Nanobody substitutions against a Nitrosomonas prophage regulatory protein, round by round

Near the end of a long helix on this target sits an isoleucine that four different binder residues touch at once. Around it, the site mixes greasy side chains with polar and charged ones, and a neighboring loop offers an exposed phenylalanine. The target is a prophage regulatory protein from unclassified Nitrosomonas, possibly only one domain of it, and the binder is a nanobody. Every structure and every outcome below is a prediction model's reading of the interface; none was measured in a laboratory.

Target sequence: MSLSTAVTPQHHQHTQPSERLLTIAEVAASVGFKSSSIYLKIQQGTFPKPLKIGTASRWRESEVQAWIKKQIQGGA
Starting nanobody: QVQLVESGGGLVQAGGSLRLSCTASGRDFVTTFAAWFRQAPGKERDRVSAISWGFNITWYHDSVKGRFTISRDNAKNTVYLQMNSLKPEDTAVYYCAARVKLLDSDSDAPKYWGQGTQVTVSS

Structure prediction before any mutation:
């Protein structure tokens, strides 16, 4: 029911977009790894840790983007 | 079965432009990362540019920044390399590479290579 549009009118375009939270499925698709590989990388300290929202795991889009940028720059 | 097919190569005068295309054929997949590489005779294959699928995060080798632009069209499963202000030093076989995830697969996205397309810049 409630839409984010009620919040949107209070800020103009700026350099910092609203933070999106990603599911494991969205993360997996973005980086090309299966979920178990992502969790192994998290355990090894080589992928951003999720936020816990209740029992759900979510990732900040900005952190996943930064990780992708690092991989692309490193020749992934 | 996924195949990457490059097109758009050819002979062009220095200062000219070419647009390369790389189309992933098949169905029920996404391309997660794509890149263009080039290899001149007797040289190592060099990465020219790369792009991520979900967020359009791009990378360019310093030698092509400002002249080349990578982009993609997800509806066509196609990655483009717009090459402007071409120099004889850009002469090479250009290869598309991509990681492709099948939508109904629970596996990591394997890396695929195209067969390459020749770009020749004369002056």
């Amino acid at each position: 029911m409630s839409l984010s549009t009620a919040v949107t009118p209070q800020h103009h375009q700026h350099t910092q977009p609203s933070e999106r939270l990603l599911t494991i499925a969205e993360v997996a698709a973005s980086v090309g790894f299966k979920s178990s590989s992502i969790y192994l990388k998290i355990q090894q300290g080589t992928f951003p840790k999720p936020l816990k929202i209740g029992t759900a795991s979510r990732w900040r889009e900005s952190e996943v983007q930064a990780w992708i940028k690092k991989q692309i720059q490193g020749g992934a | 079965q996924v195949q990457l097919v490059e097109s758009g190569g050819g002979l062009v005068q220095a200062g000219g432009s070419l647009r390369l295309s790389c189309t992933a054929s098949g169905r029920d997949f996404v391309t997660t990362f794509a890149a263009w590489f080039r290899q001149a005779p007797g040289k190592e294959r060099d990465r020219v540019s790369a792009i991520s699928w979900g967020f359009n995060i791009t990378w360019y080798h310093d030698s092509v920044k400002g002249r080349f632009t990578i982009s993609r069209d997800n509806a066509k499963n196609t990655v483009y390399l717009q090459m402007n202000s071409l120099k004889p030093e850009d002469t090479a076989v250009y290869y598309c590479a991509a990681r492709v995830k099948l939508l109904d697969s629970d596996s990591d996205a394997p890396k695929y290579w195209g067969q390459g397309t020749q770009v020749t810049v004369s002056s």

Numbering simply counts along each chain as shown, so it does not follow antibody numbering schemes. The isoleucine is the target's I72. In the starting model it was touched by the binder's F33 (CDR1), A50 and W59 (CDR2), and R47 (framework), whose side chain hydrogen-bonded to its backbone. Further along the same helix, the binder's F55 and I57 covered E61, Q65, I68 and K69. On the loop side, the binder's T32 packed against V31 and G32, D108 packed on the target's F33 and hydrogen-bonded to S37, and A109 paired backbone to backbone with G32. This starting design was the first running best.

The first round made F33G in CDR1. The binder's phenylalanine had packed against the target's I68 and I72. Against the running best, F33G likely lost on binding, so the start was kept. The model settled on no reliable arrangement for the variant. Glycine has no side chain, so the probable cause is the loss of greasy contact with the two isoleucines.

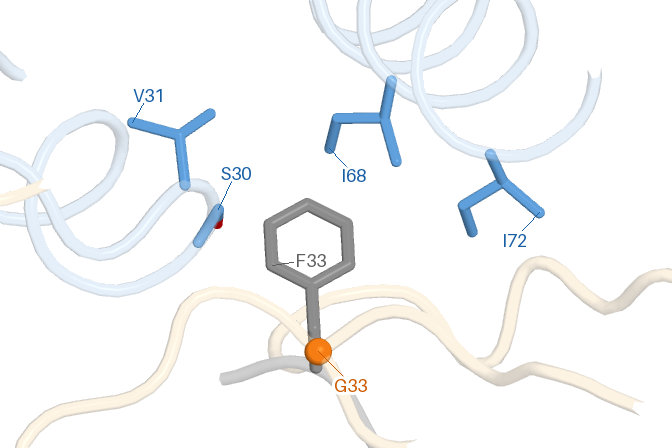
F33G in close-up, with the old side chain in gray, the new one in orange and target residues S30, V31, I68 and I72 in blue. Throughout, dashed lines are the polar contacts of just the one model drawn; a bond that most other predictions lack is treated as absent in the text.

Next came A50P, in CDR2, where the small alanine had rested on the target's I72. For the A50P variant, we expected binding to be much weaker than the running best's, and the start stayed in place. Again no trustworthy pose emerged. Proline restricts the backbone, which may have disturbed the strand or loop around it.

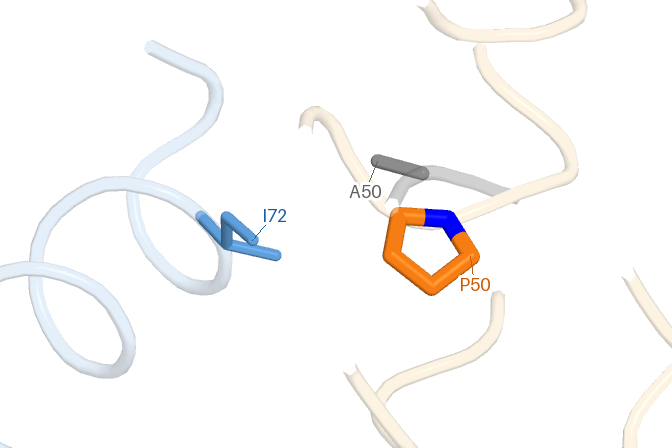
A50P, laid onto the earlier design's pose, near target residue I72.

The third round combined two CDR2 substitutions, S52N and F55N. S52 had only grazed the target's I68 and I72, while F55 had packed against E61, Q65 and I68. The double variant was predicted to lose a great deal of affinity, and it was not carried forward. With no dependable model of the new interface, the likeliest reason is that a small polar asparagine cannot replace the broad, greasy ring at 55, though the round does not separate the two changes.

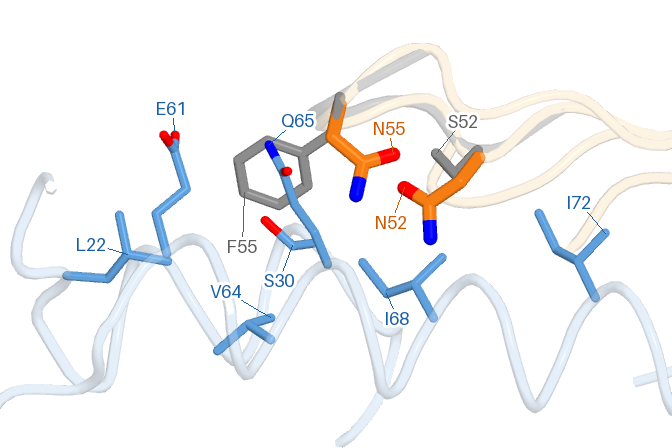
S52N and F55N, laid onto the earlier design's pose, with target residues L22, S30, E61, V64, Q65, I68 and I72.

The same two positions changed again, this time as S52T with F55Y. The old contacts were those just described: a light touch from S52 and broad packing from F55. The pair was predicted to compromise affinity for the target severely, leaving the start as the running best. The pose was again unreliable. Tyrosine keeps the aromatic ring, so loss of aromaticity cannot be the explanation; its added hydroxyl may fit poorly, or the bulkier threonine may be at fault.

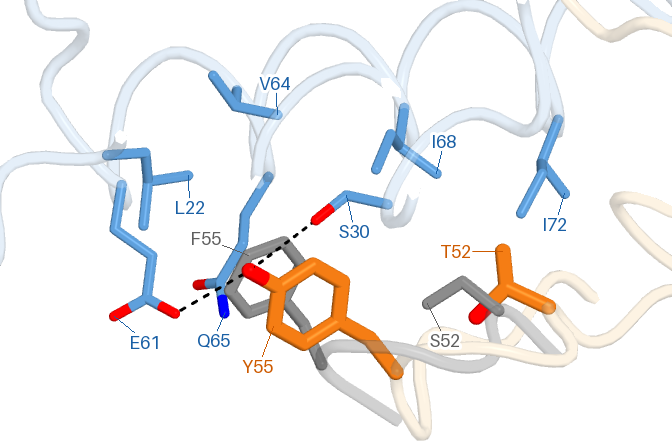
S52T and F55Y in close-up, with target residues L22, S30, E61, V64, Q65, I68 and I72.

F55I tested position 55 alone, replacing the ring that had lain against the target's E61, Q65 and I68 with a branched aliphatic side chain. The F55I variant was expected to lose affinity for the target, and the running best did not change. No clear pose was available to show the new contacts. Isoleucine is still greasy, which suggests that the ring itself matters here.

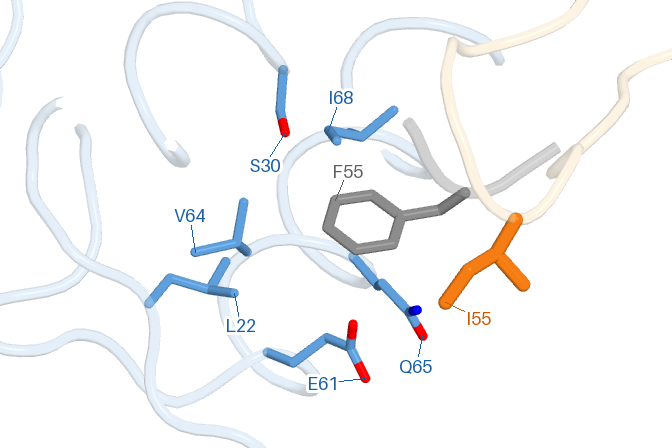
F55I, laid onto the earlier design's pose, with target residues L22, S30, E61, V64, Q65 and I68.

F55L put another aliphatic side chain at the same place, in exchange for the same packing on E61, Q65 and I68. Should F55L be made, recognition of the target was predicted to deteriorate sharply, so the start was retained. The model could not place this variant with confidence either. Leucine is hydrophobic but not aromatic, and it probably covers this patch less well than phenylalanine.

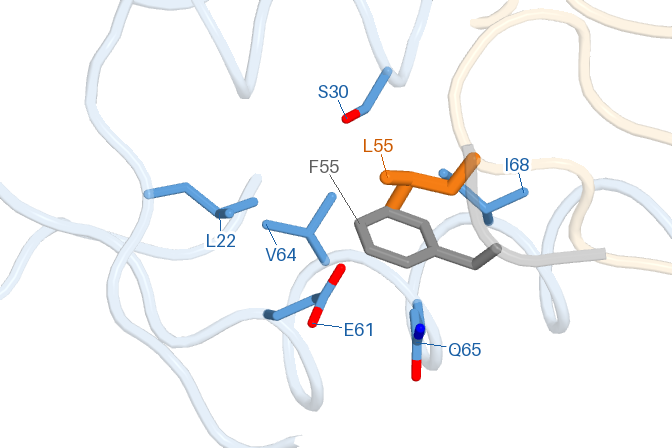
F55L in close-up, with target residues L22, S30, E61, V64, Q65 and I68.

I57Y moved to the neighboring CDR2 contact, where isoleucine had packed against the target's Q65, I68 and K69. Against the running best, I57Y likely lost on binding, and it was set aside. Its contacts could not be read from a reliable pose. Tyrosine is considerably larger than isoleucine and carries a hydroxyl, so a poor fit in the space available is a reasonable guess.

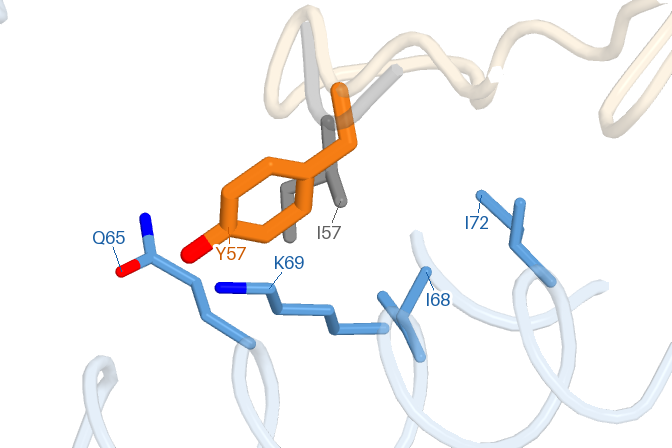
I57Y in close-up, with target residues Q65, I68, K69 and I72.

F55N was then made without any change at 52. The phenylalanine it replaced still packed against the target's E61, Q65 and I68. For the F55N variant, we expected binding to be far weaker than the running best's, and the start was kept. Although no firm pose was returned, this single substitution shows that asparagine at 55 is enough for a large predicted loss, likely because it is small and polar.

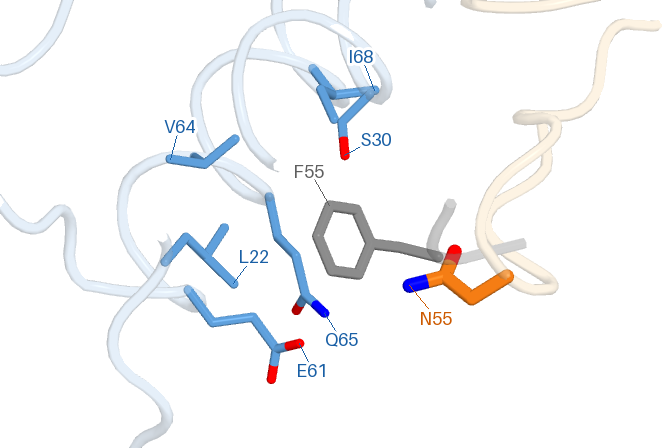
F55N, laid onto the earlier design's pose, with target residues L22, S30, E61, V64, Q65 and I68.

The ninth round joined F33Y in CDR1 to F55I in CDR2. The binder's F33 had packed on the target's I68 and I72, and F55 on E61, Q65 and I68. The double variant was predicted to lose much of its affinity, so neither change was carried forward. The pose was unreliable. F55I alone had already been predicted to weaken binding, and the drop now looked larger, which hints that the tyrosine's hydroxyl did not help beside two isoleucines.

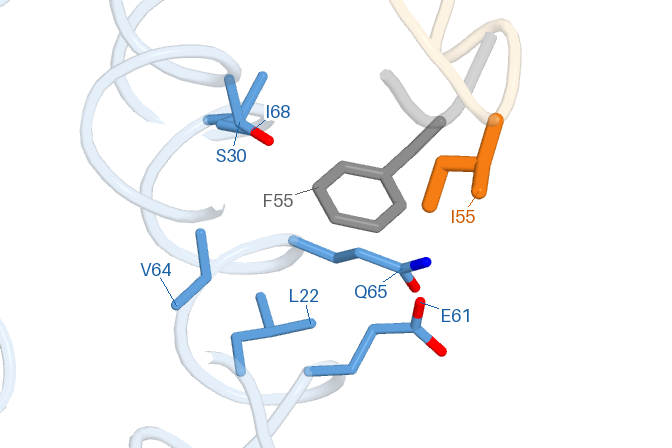
The F55I part of the F33Y and F55I variant, laid onto the earlier design's pose, with target residues L22, S30, E61, V64, Q65 and I68.

I57V came together with S107V in CDR3. I57 had packed against the target's Q65, I68 and K69; S107 had merely brushed K34. The pair was predicted to spare affinity for the target, ending about level, and the start remained the running best. V57 still packed on I68 and K69 but no longer on Q65, while V107 had no lasting contact. Valine is only slightly smaller than isoleucine and just as greasy, which probably explains the tolerance at 57.

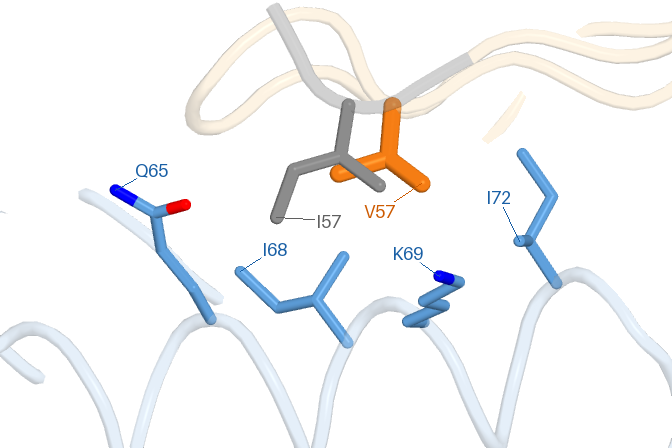
The I57V part of the I57V and S107V variant, with target residues Q65, I68, K69 and I72.

T32A shortened a CDR1 side chain that had packed against the target's V31 and G32. The T32A variant was predicted to gain affinity for the target, and it became the new running best. A32 itself now made only slight contact with V31 and G32. Elsewhere, the backbone of the binder's G54 formed a hydrogen bond with the backbone of S30. The smaller residue may have let the loops settle more favorably, but the contacts alone do not prove it.

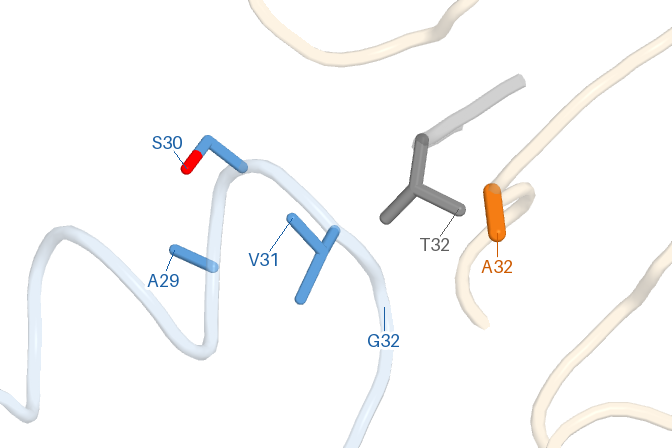
T32A in close-up, with target residues A29, S30, V31 and G32.

Working from the T32A design, the next round paired N56G in CDR2 with K101M in CDR3. N56 had no lasting contact with the target, and K101 had only skimmed G32. Should both be made, recognition of the target was predicted to improve, and the pair was carried forward. G56 still touched nothing steadily, whereas M101 packed against the target's G32, F33 and K34. Exchanging a charged side chain for a greasy one probably suits the exposed phenylalanine, though the pair was never split, so G56 may have contributed.

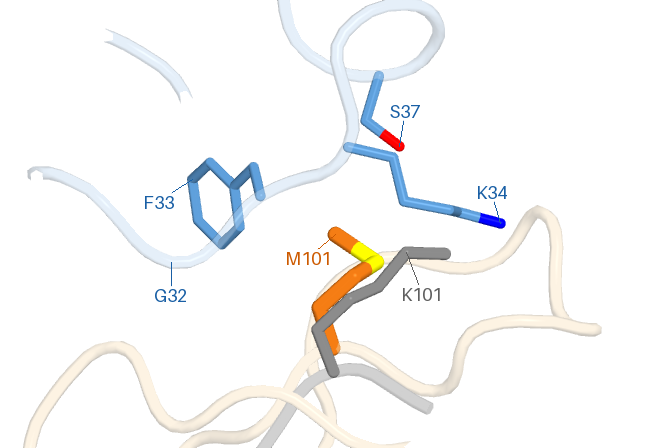
The K101M part of the N56G and K101M variant, with the old binder laid onto the new pose and target residues G32, F33, K34 and S37.

F55N was repeated on this improved background, where F55 packed on the target's S30 as well as E61, Q65 and I68. Against the running best, F55N likely lost on binding by a wide margin, and the running best stood. N55 made only faint contact with S30, Q65 and I68. The binder's F33 gave up I68 and A76 while picking up W67, R47 no longer packed on G75, and I57 gained I72. The small polar side chain probably left the patch poorly covered.

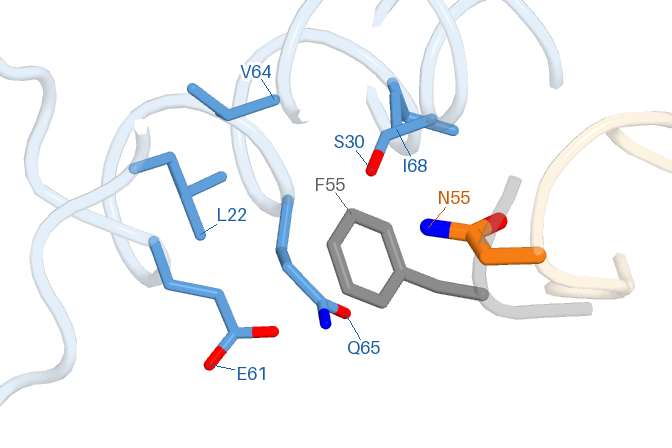
F55N on the later background, with target residues L22, S30, E61, V64, Q65 and I68.

S52F placed a large aromatic residue where a small serine had only lightly touched the target's I68 and I72. For the S52F variant, we expected binding to be much weaker than the running best's, and it was not kept. F52 did pack against V31 and I68, but the whole pose shifted. The binder's F33 lost I68, M101 lost K34, and the backbone of S105 lost its hydrogen bond to K34; R47 gained packing on A76. The added bulk probably pushed better contacts out of place.

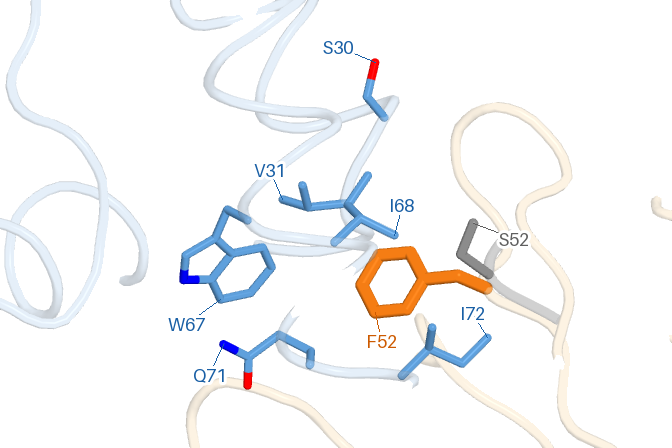
S52F in close-up, with target residues S30, V31, W67, I68, Q71 and I72.

G54R changed the CDR2 glycine whose backbone was hydrogen-bonded to the backbone of the target's S30. The G54R variant was predicted to gain affinity, and it became the running best. R54 packed against E26 and formed a salt bridge with it, while the binder's F33 also gained packing on V31. The backbone bond to S30 was no longer seen. Pairing a positive side chain with a negative one is the likely source of the gain.

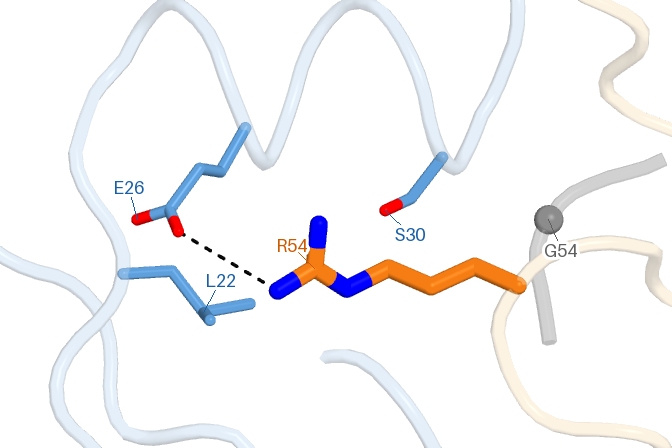
G54R in close-up, with target residues L22, E26 and S30.

S107A removed the hydroxyl from a CDR3 serine that had no steady contact with the target in the current design. The substitution was predicted to spare affinity for the target, coming out about even, so the running best was unchanged. A107 only brushed K34. A small change at a place with so little contact would not be expected to matter much.

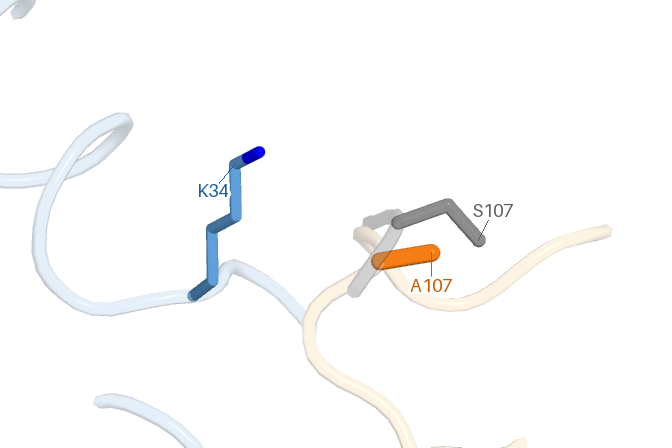
S107A in close-up, with target residue K34.

A50L was combined with F55Q, both in CDR2. A50 had packed on the target's I72, and F55 on S30, E61, Q65 and I68. The double variant was predicted to lose affinity for the target heavily, and the running best was retained. L50 kept its contact with I72. Q55 hydrogen-bonded to S30 and still packed on I68, but not on E61 or Q65. I57 lost I68, W59 lost Q73 and M101 lost the target's F33, while A32 gained V31 and R99 gained G32 and F33. The polar glutamine probably could not make up for the lost ring, though the larger leucine may share the blame.

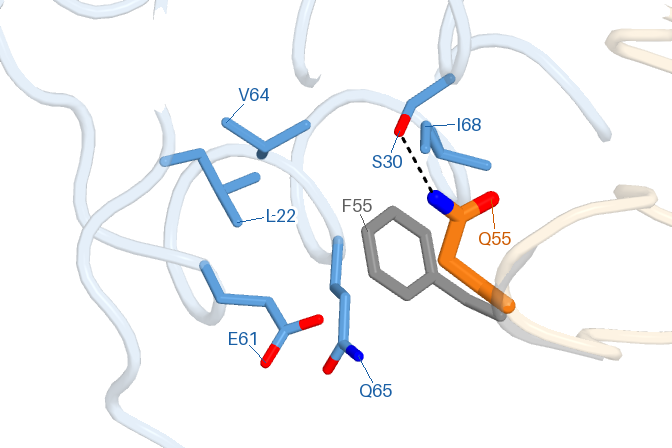
The F55Q part of the A50L and F55Q variant, with target residues L22, S30, E61, V64, Q65 and I68.

D28T replaced a charged CDR1 residue that made no steady contact with the target. Should D28T be made, recognition of the target was predicted to continue essentially unaltered, and the substitution was not adopted. T28 made no steady contact either, which fits the flat result.

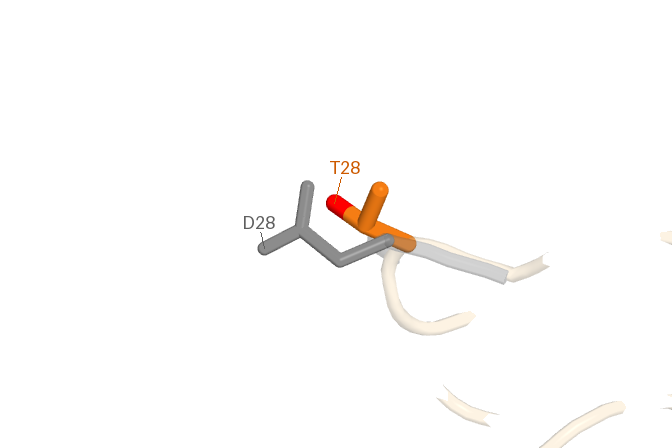
D28T in close-up, with no target residue near enough to be drawn.

The best design overall was therefore the one reached with G54R, carrying T32A, N56G, K101M and G54R together. Its predicted binding was far stronger than the start's, and its modelled interface was confident.

Best nanobody: QVQLVESGGGLVQAGGSLRLSCTASGRDFVTAFAAWFRQAPGKERDRVSAISWRFGITWYHDSVKGRFTISRDNAKNTVYLQMNSLKPEDTAVYYCAARVMLLDSDSDAPKYWGQGTQVTVSS

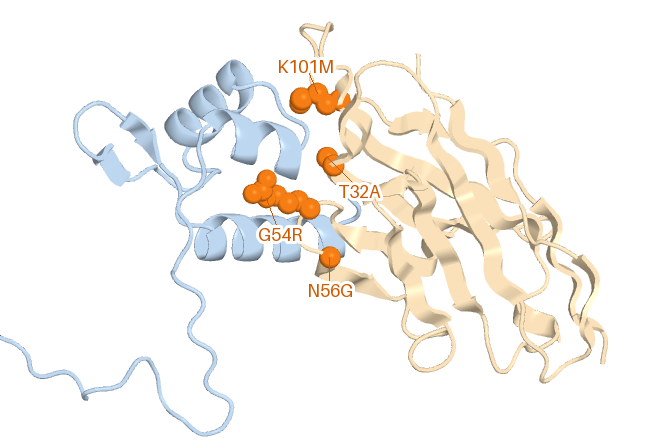
The whole final complex, with the target in pale blue, the binder in pale orange and the side chains that differ from the start as orange spheres.

What the predictions favor is a greasy, well-fitted CDR2 and CDR1 surface over the target's long helix, with charge used only where it has a partner. Position 55 carries the most evidence: phenylalanine covers S30, E61, Q65 and I68, and asparagine, isoleucine and leucine were each predicted to weaken binding when tried alone. Tyrosine and glutamine fared badly too, but only alongside other changes. Position 33 favors phenylalanine against V31, I68 and I72; glycine was predicted to be worse, and tyrosine remains uncertain because it was never tested alone. Position 57 wants a medium-sized aliphatic side chain, with valine seemingly tolerated and tyrosine too much.

Position 50 is best left as a small alanine against I72: proline was predicted to do serious harm, while leucine was judged only in a pair. Serine at 52 should also stay small, since phenylalanine there displaced other contacts. At 54, arginine suits E26, and at 101 methionine appears to suit the loop around the target's F33, with the reservation that it arrived with N56G. Alanine at 32 was favored over threonine even though it touches less. Positions 28 and 107 offered little to gain from the changes tried.

Several contacts in the final model were never tested by substitution: R47 hydrogen-bonding through its side chain to the backbone of I72 and Q73, W59 packing on I72 and Q73, D108 hydrogen-bonding to S37 and the backbone of K34, and A109 paired with G32. They are sensible features to preserve, but their importance is still an assumption.